Target, the Nif11 domain-containing protein from Nostocales: MQRKFFISVEKKKELFHTELIKCGVNYQKAAQVAQILALEKPDELLTEKEIELTKEVCQEWLTHHKRLTSIFRDY

Starting binder, a nanobody numbered sequentially along its chain: QVQLQESGGGLVQPGGSLRLSCAASGFTFSNYTMSWVRQAPGEGREWVSDIRDKYGVAFYADSVKGRFTIARDNVKNTLYLLMDSLKSDDTAVYYCARSLGVNYDEGTTEYHWGQGTQVTVSS

Folding the sequences together gives this model.
Amino acid sequence: MQRKFFISVEKKKELFHTELIKCGVNYQKAAQVAQILALEKPDELLTEKEIELTKEVCQEWLTHHKRLTSIFRDY
Amino acid sequence: QVQLQESGGGLVQPGGSLRLSCAASGFTFSNYTMSWVRQAPGEGREWVSDIRDKYGVAFYADSVKGRFTIARDNVKNTLYLLMDSLKSDDTAVYYCARSLGVNYDEGTTEYHWGQGTQVTVSS
Repeated sequence: MQRKFFISVEKKKELFHTELIKCGVNYQKAAQVAQILALEKPDELLTEKEIELTKEVCQEWLTHHKRLTSIFRDY
Repeated sequence: QVQLQESGGGLVQPGGSLRLSCAASGFTFSNYTMSWVRQAPGEGREWVSDIRDKYGVAFYADSVKGRFTIARDNVKNTLYLLMDSLKSDDTAVYYCARSLGVNYDEGTTEYHWGQGTQVTVSS
């Protein structure tokens, strides 16, 4: 049986924004991408600029955390 | 049908480590944001961590930040939670969860999760 659980998007957005800033992402860029990630919008609902910004910011995050993600991502 | 099967829980002393696993089937694992959620005895459920379908970006609740690491293996369709420096407050049933999407009117994320695996941190 499927179970459901809810978590606040605003709480996730705050957490995501903080982590992106810690990685050195520009404050305004981090806020935009944190919202995109927290809302889990599919690419169809994003503009080309939003898609490019998300890619740029996530790649900055990956560079900062590359050691951990490379262990589990590349298979 | 969507199936999420957690394993790797157990009894561990404070300061110890555990690695939880979640085998996923019935959906295209690499296309979904995956999460860990936990529920302590007598408490509501608490979001622990997310790992994104794209780029592998991961985020953590403040209560576990720096101690837990979420990871995914899209070849094996397996989600992991590496738990270090465990505390008694980490005692809970841990659920592997797949996002069902955001309810924009309520501002909440919904999840489908498995049966859970018990983690007990006790001296």

All structures and binding effects here are predictions; nothing has been measured.

## Design 1: Y111→V

The Y111→V variant is predicted to engage the target about as strongly as the starting binder, which serves as the reference. In CDR3, Y111 rests against target F5 and I7, pairs its backbone with F5 and hydrogen bonds to target K12. Valine keeps only the packing on F5, suggesting that the other contacts are dispensable here. The mutation is not kept.

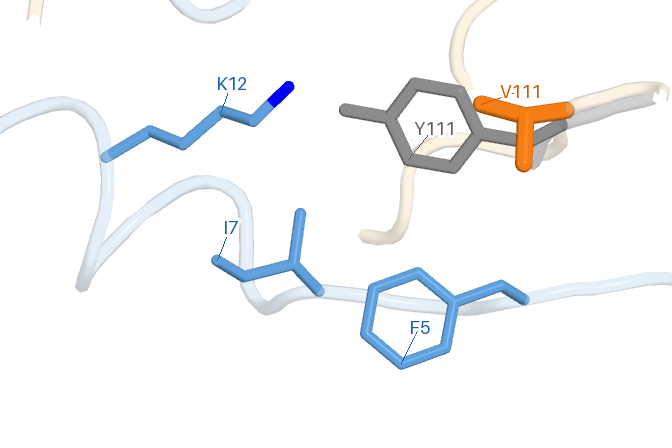
Y111→V beside target F5, I7 and K12, with the old side chain gray, the new one orange and target residues blue. These views use one predicted model apiece and draw its polar contacts as dashes; the description keeps to bonds found in a majority of the models.

## Design 2: Y55→Q + E110→Y + H112→T

Adding Y55→Q + E110→Y + H112→T is expected to make binding weaker. In the reference, Y55 lies against target K55 and C58, E110 forms a salt bridge with target K4 and touches F6, and H112 meets target Q2. The variant cannot be placed reliably. Losing the ring at 55 or the charge at 110 could matter, but the effects cannot be separated. All three are dropped.

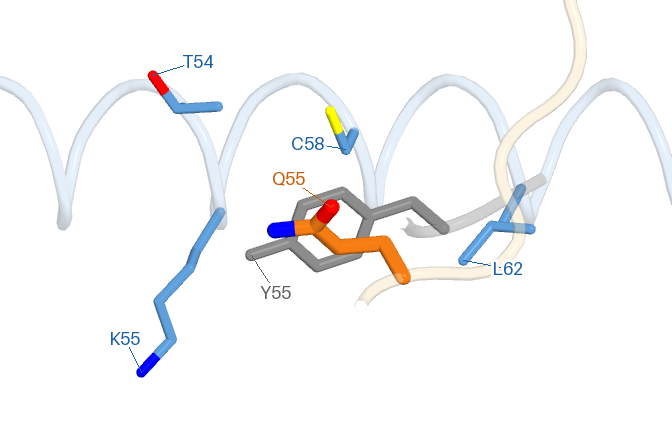
Binder Y55→Q with target T54, K55, C58 and L62.

## Design 3: S99→N

Should the binder carry S99→N, its predicted affinity holds steady. Serine in CDR3 hydrogen bonds to target E40. Asparagine preserves that bond and adds packing on E40, while binder L100 loses touch with target K4. Either small polar side chain appears to suit this acidic partner, and the reference keeps serine.

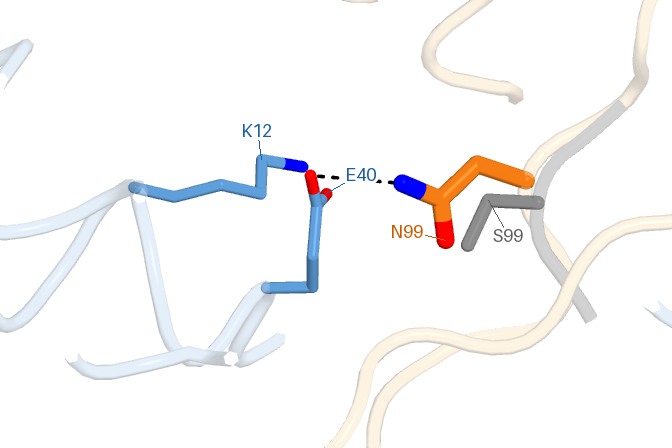
S99→N with target K12 and E40.

## Design 4: Y104→N

If Y104→N is introduced, modelled binding stays about the same. The CDR3 tyrosine leans on target L39 and hydrogen bonds to its backbone, whereas asparagine finds no lasting partner. Elsewhere, binder H112 gains a hydrogen bond to target Q2, and binder L82 and V102 release target F72 and E40, respectively. The ring seems unnecessary, but the reference is unchanged.

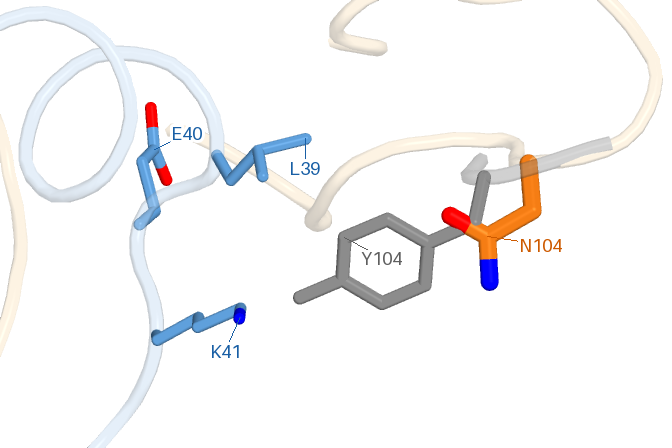
Y104→N with target L39, E40 and K41.

## Design 5: R52→N

The R52→N variant is predicted to engage the target more strongly than the reference. Arginine in CDR2 contacts target L37 through packing and a hydrogen bond to its backbone; asparagine only grazes it. However, binder K54 gains a hydrogen bond to the backbone of target K41, and binder W113 reaches target F6.

Binder R45 and L100 lose their packing on target F5 and K4, and Y104 loses its bond to the target L39 backbone. The shorter side chain may let CDR2 settle better, though this mixed exchange does not establish why. R52→N enters the reference.

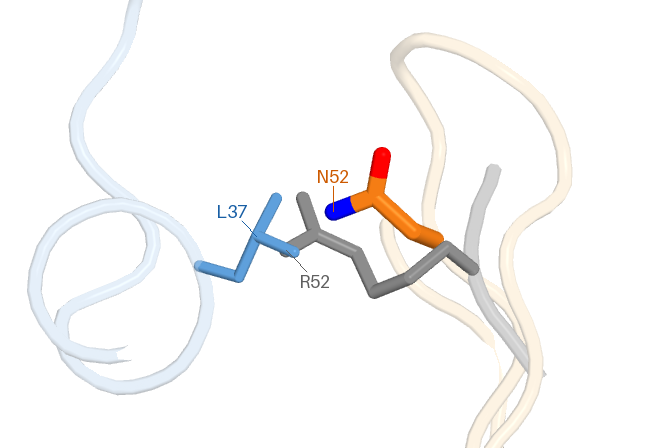
R52→N beside target L37.

## Design 6: E110→D

Adding E110→D is expected to make little difference to binding. In the current reference, E110 only brushes target R3, and the shorter aspartate keeps the negative charge without any stable contact. There seems to be little to lose, and glutamate stays.

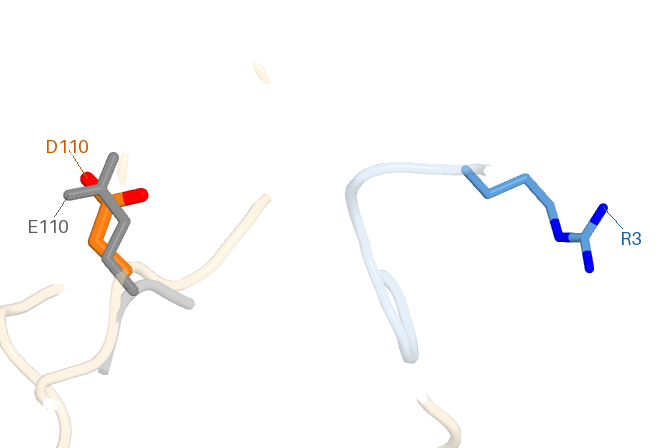
E110→D beside target R3.

## Design 7: N103→D

Should the binder carry N103→D, its computed affinity is essentially unchanged. Neither side chain at this CDR3 position holds a contact with the target, which may be why the added charge is tolerated. The mutation is set aside.

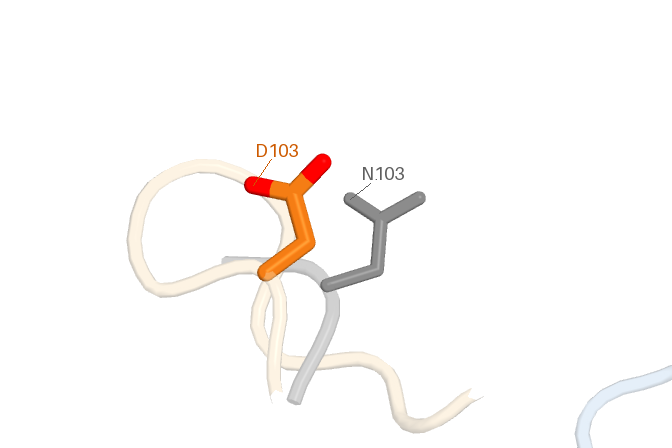
N103→D, with no target residue near enough to draw.

## Design 8: N52→Y + Y55→N + A58→V

If N52→Y + Y55→N + A58→V is introduced into CDR2, predicted binding weakens. Y52 meets target F16 and L37 and hydrogen bonds to the L37 backbone, while V58 adds target L68 to the existing W61 contact. N55, however, retains only target C58, where tyrosine also covers T54 and K55.

Both this design and design 2 remove Y55, hinting that its broad ring matters, but neither isolates it. The reference stands.

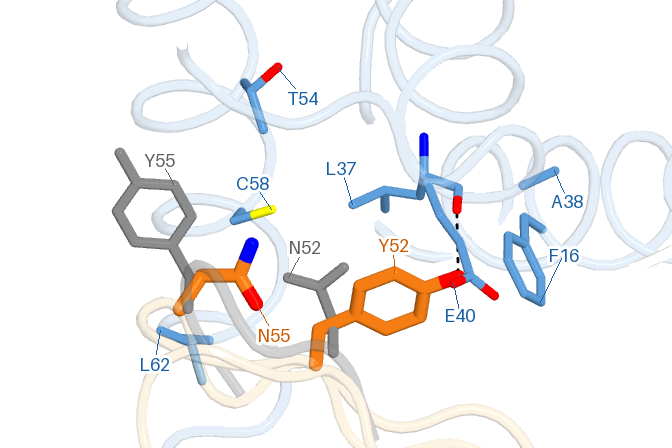
Y55→N and N52→Y among target residues including F16, L37, T54 and C58.

## Design 9: F29→I + Y104→E + E106→L

The F29→I + Y104→E + E106→L variant is modelled to engage the target more strongly than the reference. Positions 29 in CDR1 and 106 in CDR3 have no persistent target contact before or after, and E104 rests on target L39 as tyrosine does. Binder K54 gains packing against target T54. These small changes do not clearly explain the gain or single out a mutation. All three enter the reference.

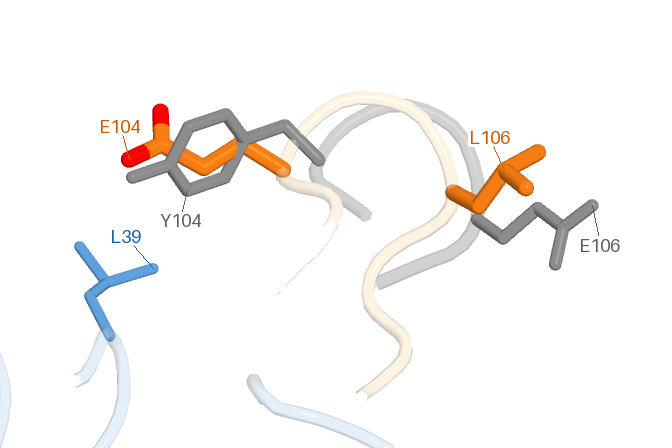
Y104→E and E106→L with target L39.

## Design 10: D50→F

Adding D50→F is expected to make binding much weaker. D50 in CDR2 forms a salt bridge with target K12, although it also lies near the like charge of target E40. With phenylalanine, no dependable binding arrangement emerges. Putting a bulky, uncharged ring beside the lysine probably costs more than relieving the repulsion returns. D50 stays.

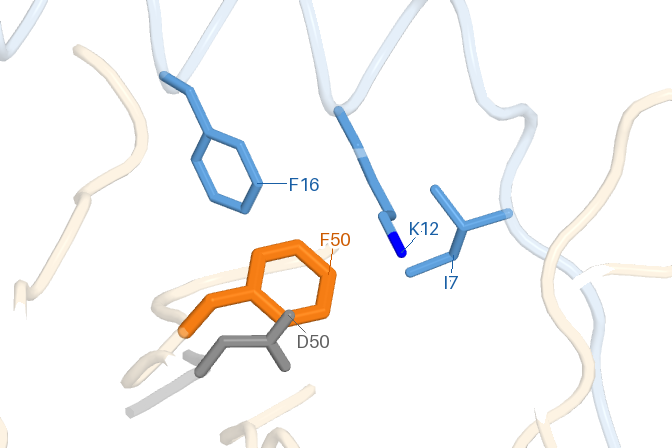
D50→F with target I7, K12 and F16.

## Design 11: F59→Y

Should the binder carry F59→Y, its predicted affinity falls sharply. F59 in CDR2 sits against target L15, F16, E19 and L37, a largely hydrophobic patch. Tyrosine contacts target K12, L15 and F16 instead, the binder shifts, and binder W47 and K54 lose target K12 and T54, respectively. The added hydroxyl may be hard to accommodate among nonpolar neighbours. The mutation is dropped.

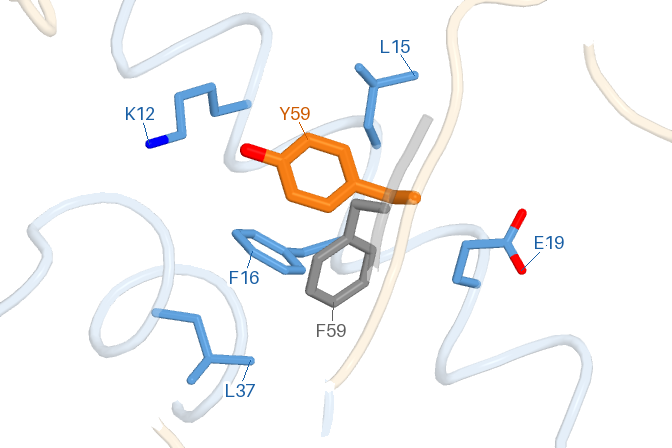
F59→Y with target K12, L15, F16, E19 and L37.

## Design 12: F59→L

If F59→L is introduced, computed binding stays about the same. Like tyrosine, leucine trades target E19 and L37 for K12 while retaining L15 and F16. Binder K65 also loses its salt bridge to target E19. Since leucine and tyrosine touch the same residues with very different outcomes, the position seems to need a nonpolar side chain more than a ring. The reference keeps F59.

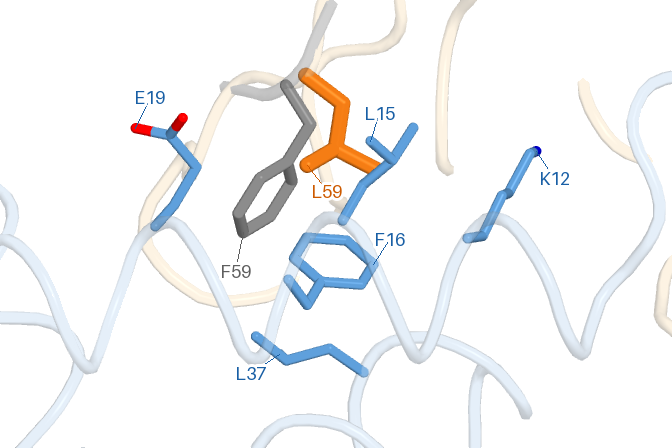
F59→L with target K12, L15, F16, E19 and L37.

## Design 13: T33→Y

The T33→Y variant is predicted to engage the target far less strongly than the reference. Both side chains at this CDR1 position touch target E40, but with tyrosine the binder moves. Binder W47 exchanges target K12 for F16, and target L37 passes from binder K54 to Y55. The large ring plausibly pushes the interface out of alignment. T33 stays.

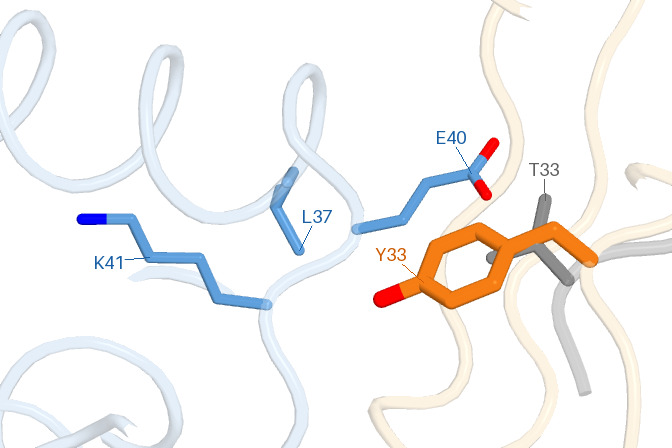
T33→Y with target L37, E40 and K41.

## Design 14: K54→E

Adding K54→E is expected to weaken binding greatly. This CDR2 lysine lies along target I36, L37 and T54, hydrogen bonds to the target K41 backbone and forms a salt bridge with target D43. The variant has no trustworthy placement. Glutamate cannot donate that hydrogen bond and would face a like charge at D43, a likely reason for the loss. K54 stays.

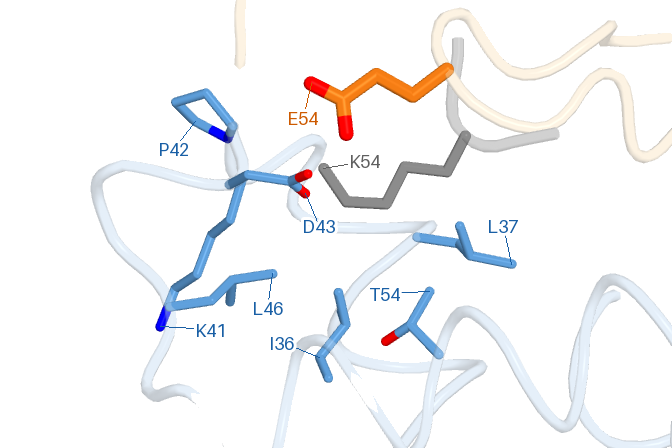
K54→E among target residues including I36, L37, K41, D43 and T54.

## Design 15: E110→D

Should the current reference carry E110→D, its predicted affinity rises. Neither acid makes a lasting target contact; elsewhere, binder Y55 gains target T54 and binder W113 loses target F6. The contacts leave the improvement unexplained. The same mutation is neutral in design 6, before F29→I + Y104→E + E106→L, so its effect may depend on the surrounding sequence. E110→D joins the reference.

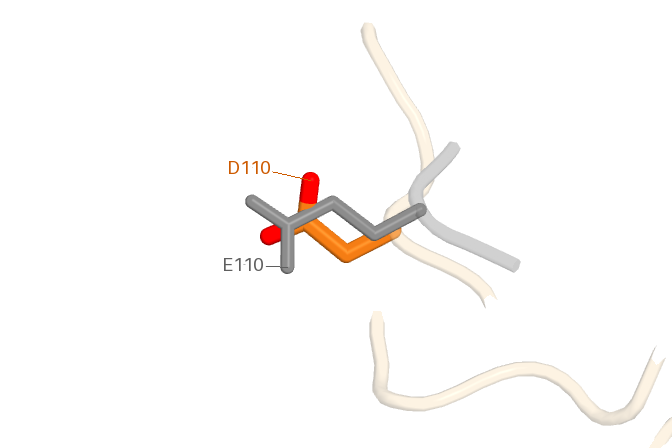
E110→D, with no target residue close enough to show.

## Design 16: A58→F

If A58→F is introduced, modelled binding weakens severely. Alanine in CDR2 sits against target W61. Phenylalanine also reaches target H65, but the binder is displaced. Binder N52 loses the packing and backbone hydrogen bond it now has with target L37, K54 leaves target I36, and binder D62 approaches the like charge of target E19. The ring appears too large for the existing fit, and A58 stays.

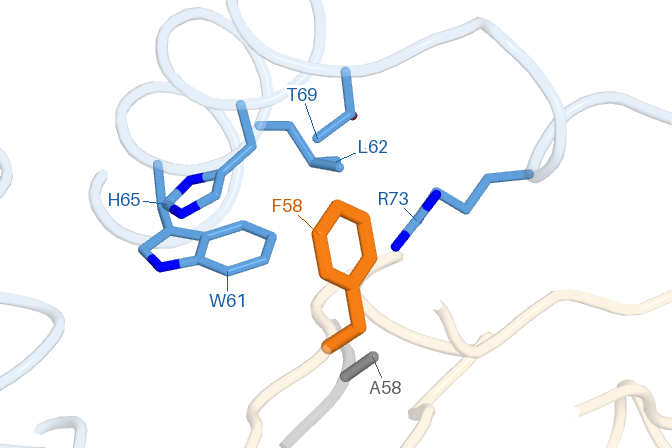
A58→F with target W61, L62, H65, T69 and R73.

## Design 17: T33→W + S99→I + E104→P

The T33→W + S99→I + E104→P variant is predicted to engage the target far less strongly than the reference. There, T33 touches target E40, S99 hydrogen bonds to it, and E104 meets target L39. The new contacts are too uncertain to describe. Tryptophan adds bulk as in design 13, isoleucine removes a hydrogen bonding group, and proline constrains CDR3. Any could contribute, and none is kept.

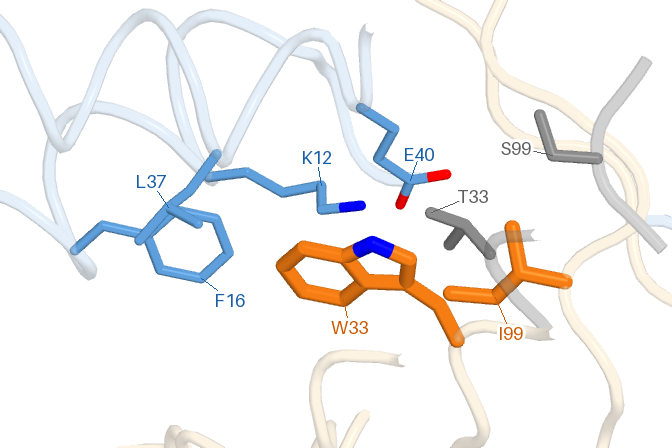
T33→W and S99→I with target K12, F16, L37 and E40.

## Design 18: V57→D + E104→R + G107→A

Adding V57→D + E104→R + G107→A is expected to make binding much weaker. In the reference, V57 nestles against target C58 and W61, E104 touches target L39, and G107 pairs backbone to backbone with target V9. No reliable complex emerges for the variant. A charge on the nonpolar patch, a charge reversal at 104 or lost glycine flexibility could each be responsible. The set is dropped.

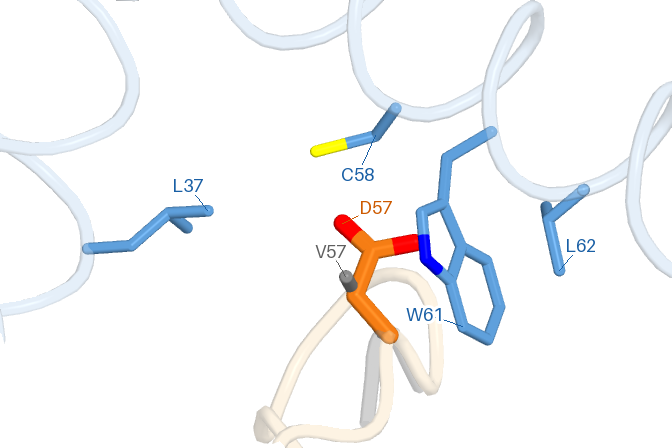
V57→D, with the variant laid onto the reference pose, beside target L37, C58, W61 and L62.

## Design 19: A58→L + V102→R + Y111→V

Should the binder carry A58→L + V102→R + Y111→V, its computed affinity falls steeply. Beforehand, A58 touches target W61, V102 fits among target V9, L39 and E40, and Y111 rests on target F6. The variant's position on the target is unresolved. Extra bulk at 58 or a long, charged side chain at 102 may disrupt the fit. Y111→V is neutral in design 1, but its contacts have since changed, so it cannot be ruled out. The reference stands.

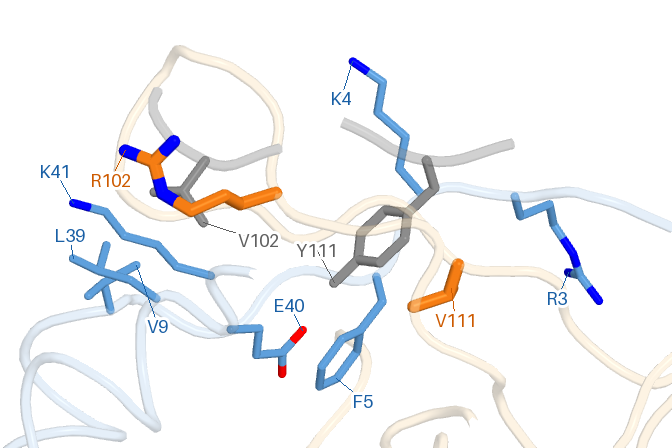
V102→R and Y111→V among target residues including F5, V9, L39 and E40.

## Final design

The best design carries F29→I + R52→N + Y104→E + E106→L + E110→D, from designs 5, 9 and 15. It is predicted to bind far better than the starting nanobody, and its interface is modelled with confidence.

Final sequence: QVQLQESGGGLVQPGGSLRLSCAASGFTISNYTMSWVRQAPGEGREWVSDINDKYGVAFYADSVKGRFTIARDNVKNTLYLLMDSLKSDDTAVYYCARSLGVNEDLGTTDYHWGQGTQVTVSS

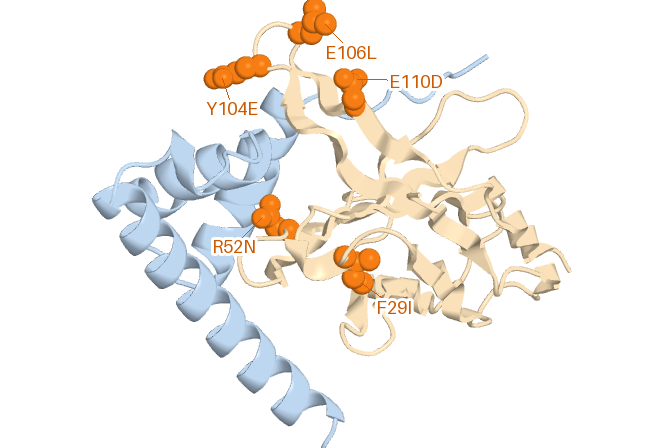
The whole final complex, with the target pale blue, the binder pale orange and side chains that differ from the start as orange spheres.

## What the target wants

The predictions favor an interface centred on CDR2, with an acid at binder position 50 facing target K12 and a lysine at 54 facing target D43. They favor phenylalanine or leucine at 59 against target L15 and F16, and asparagine over arginine at 52. Binder Y55 and V57 cover the target helix around C58 and seem worth preserving, although they are only mutated in combinations. Framework W47, never mutated, adds packing on target F6, I7, K12 and L15.

Near target E40, the predictions favor compact threonine at binder position 33 and accept serine or asparagine at 99. Against target W61, they favor alanine at 58. CDR3 retains V102 and G107 beside target V9, while positions 103, 104, 106 and 110 tolerate some change, including acidic residues at 103, 104 and 110.

The changes to avoid, by these predictions, are replacing the charged partners at 50 and 54, adding a hydroxyl to the ring at 59, and placing large rings at 33 or 58, where an extra local contact or added bulk can come with a shift of the whole binder.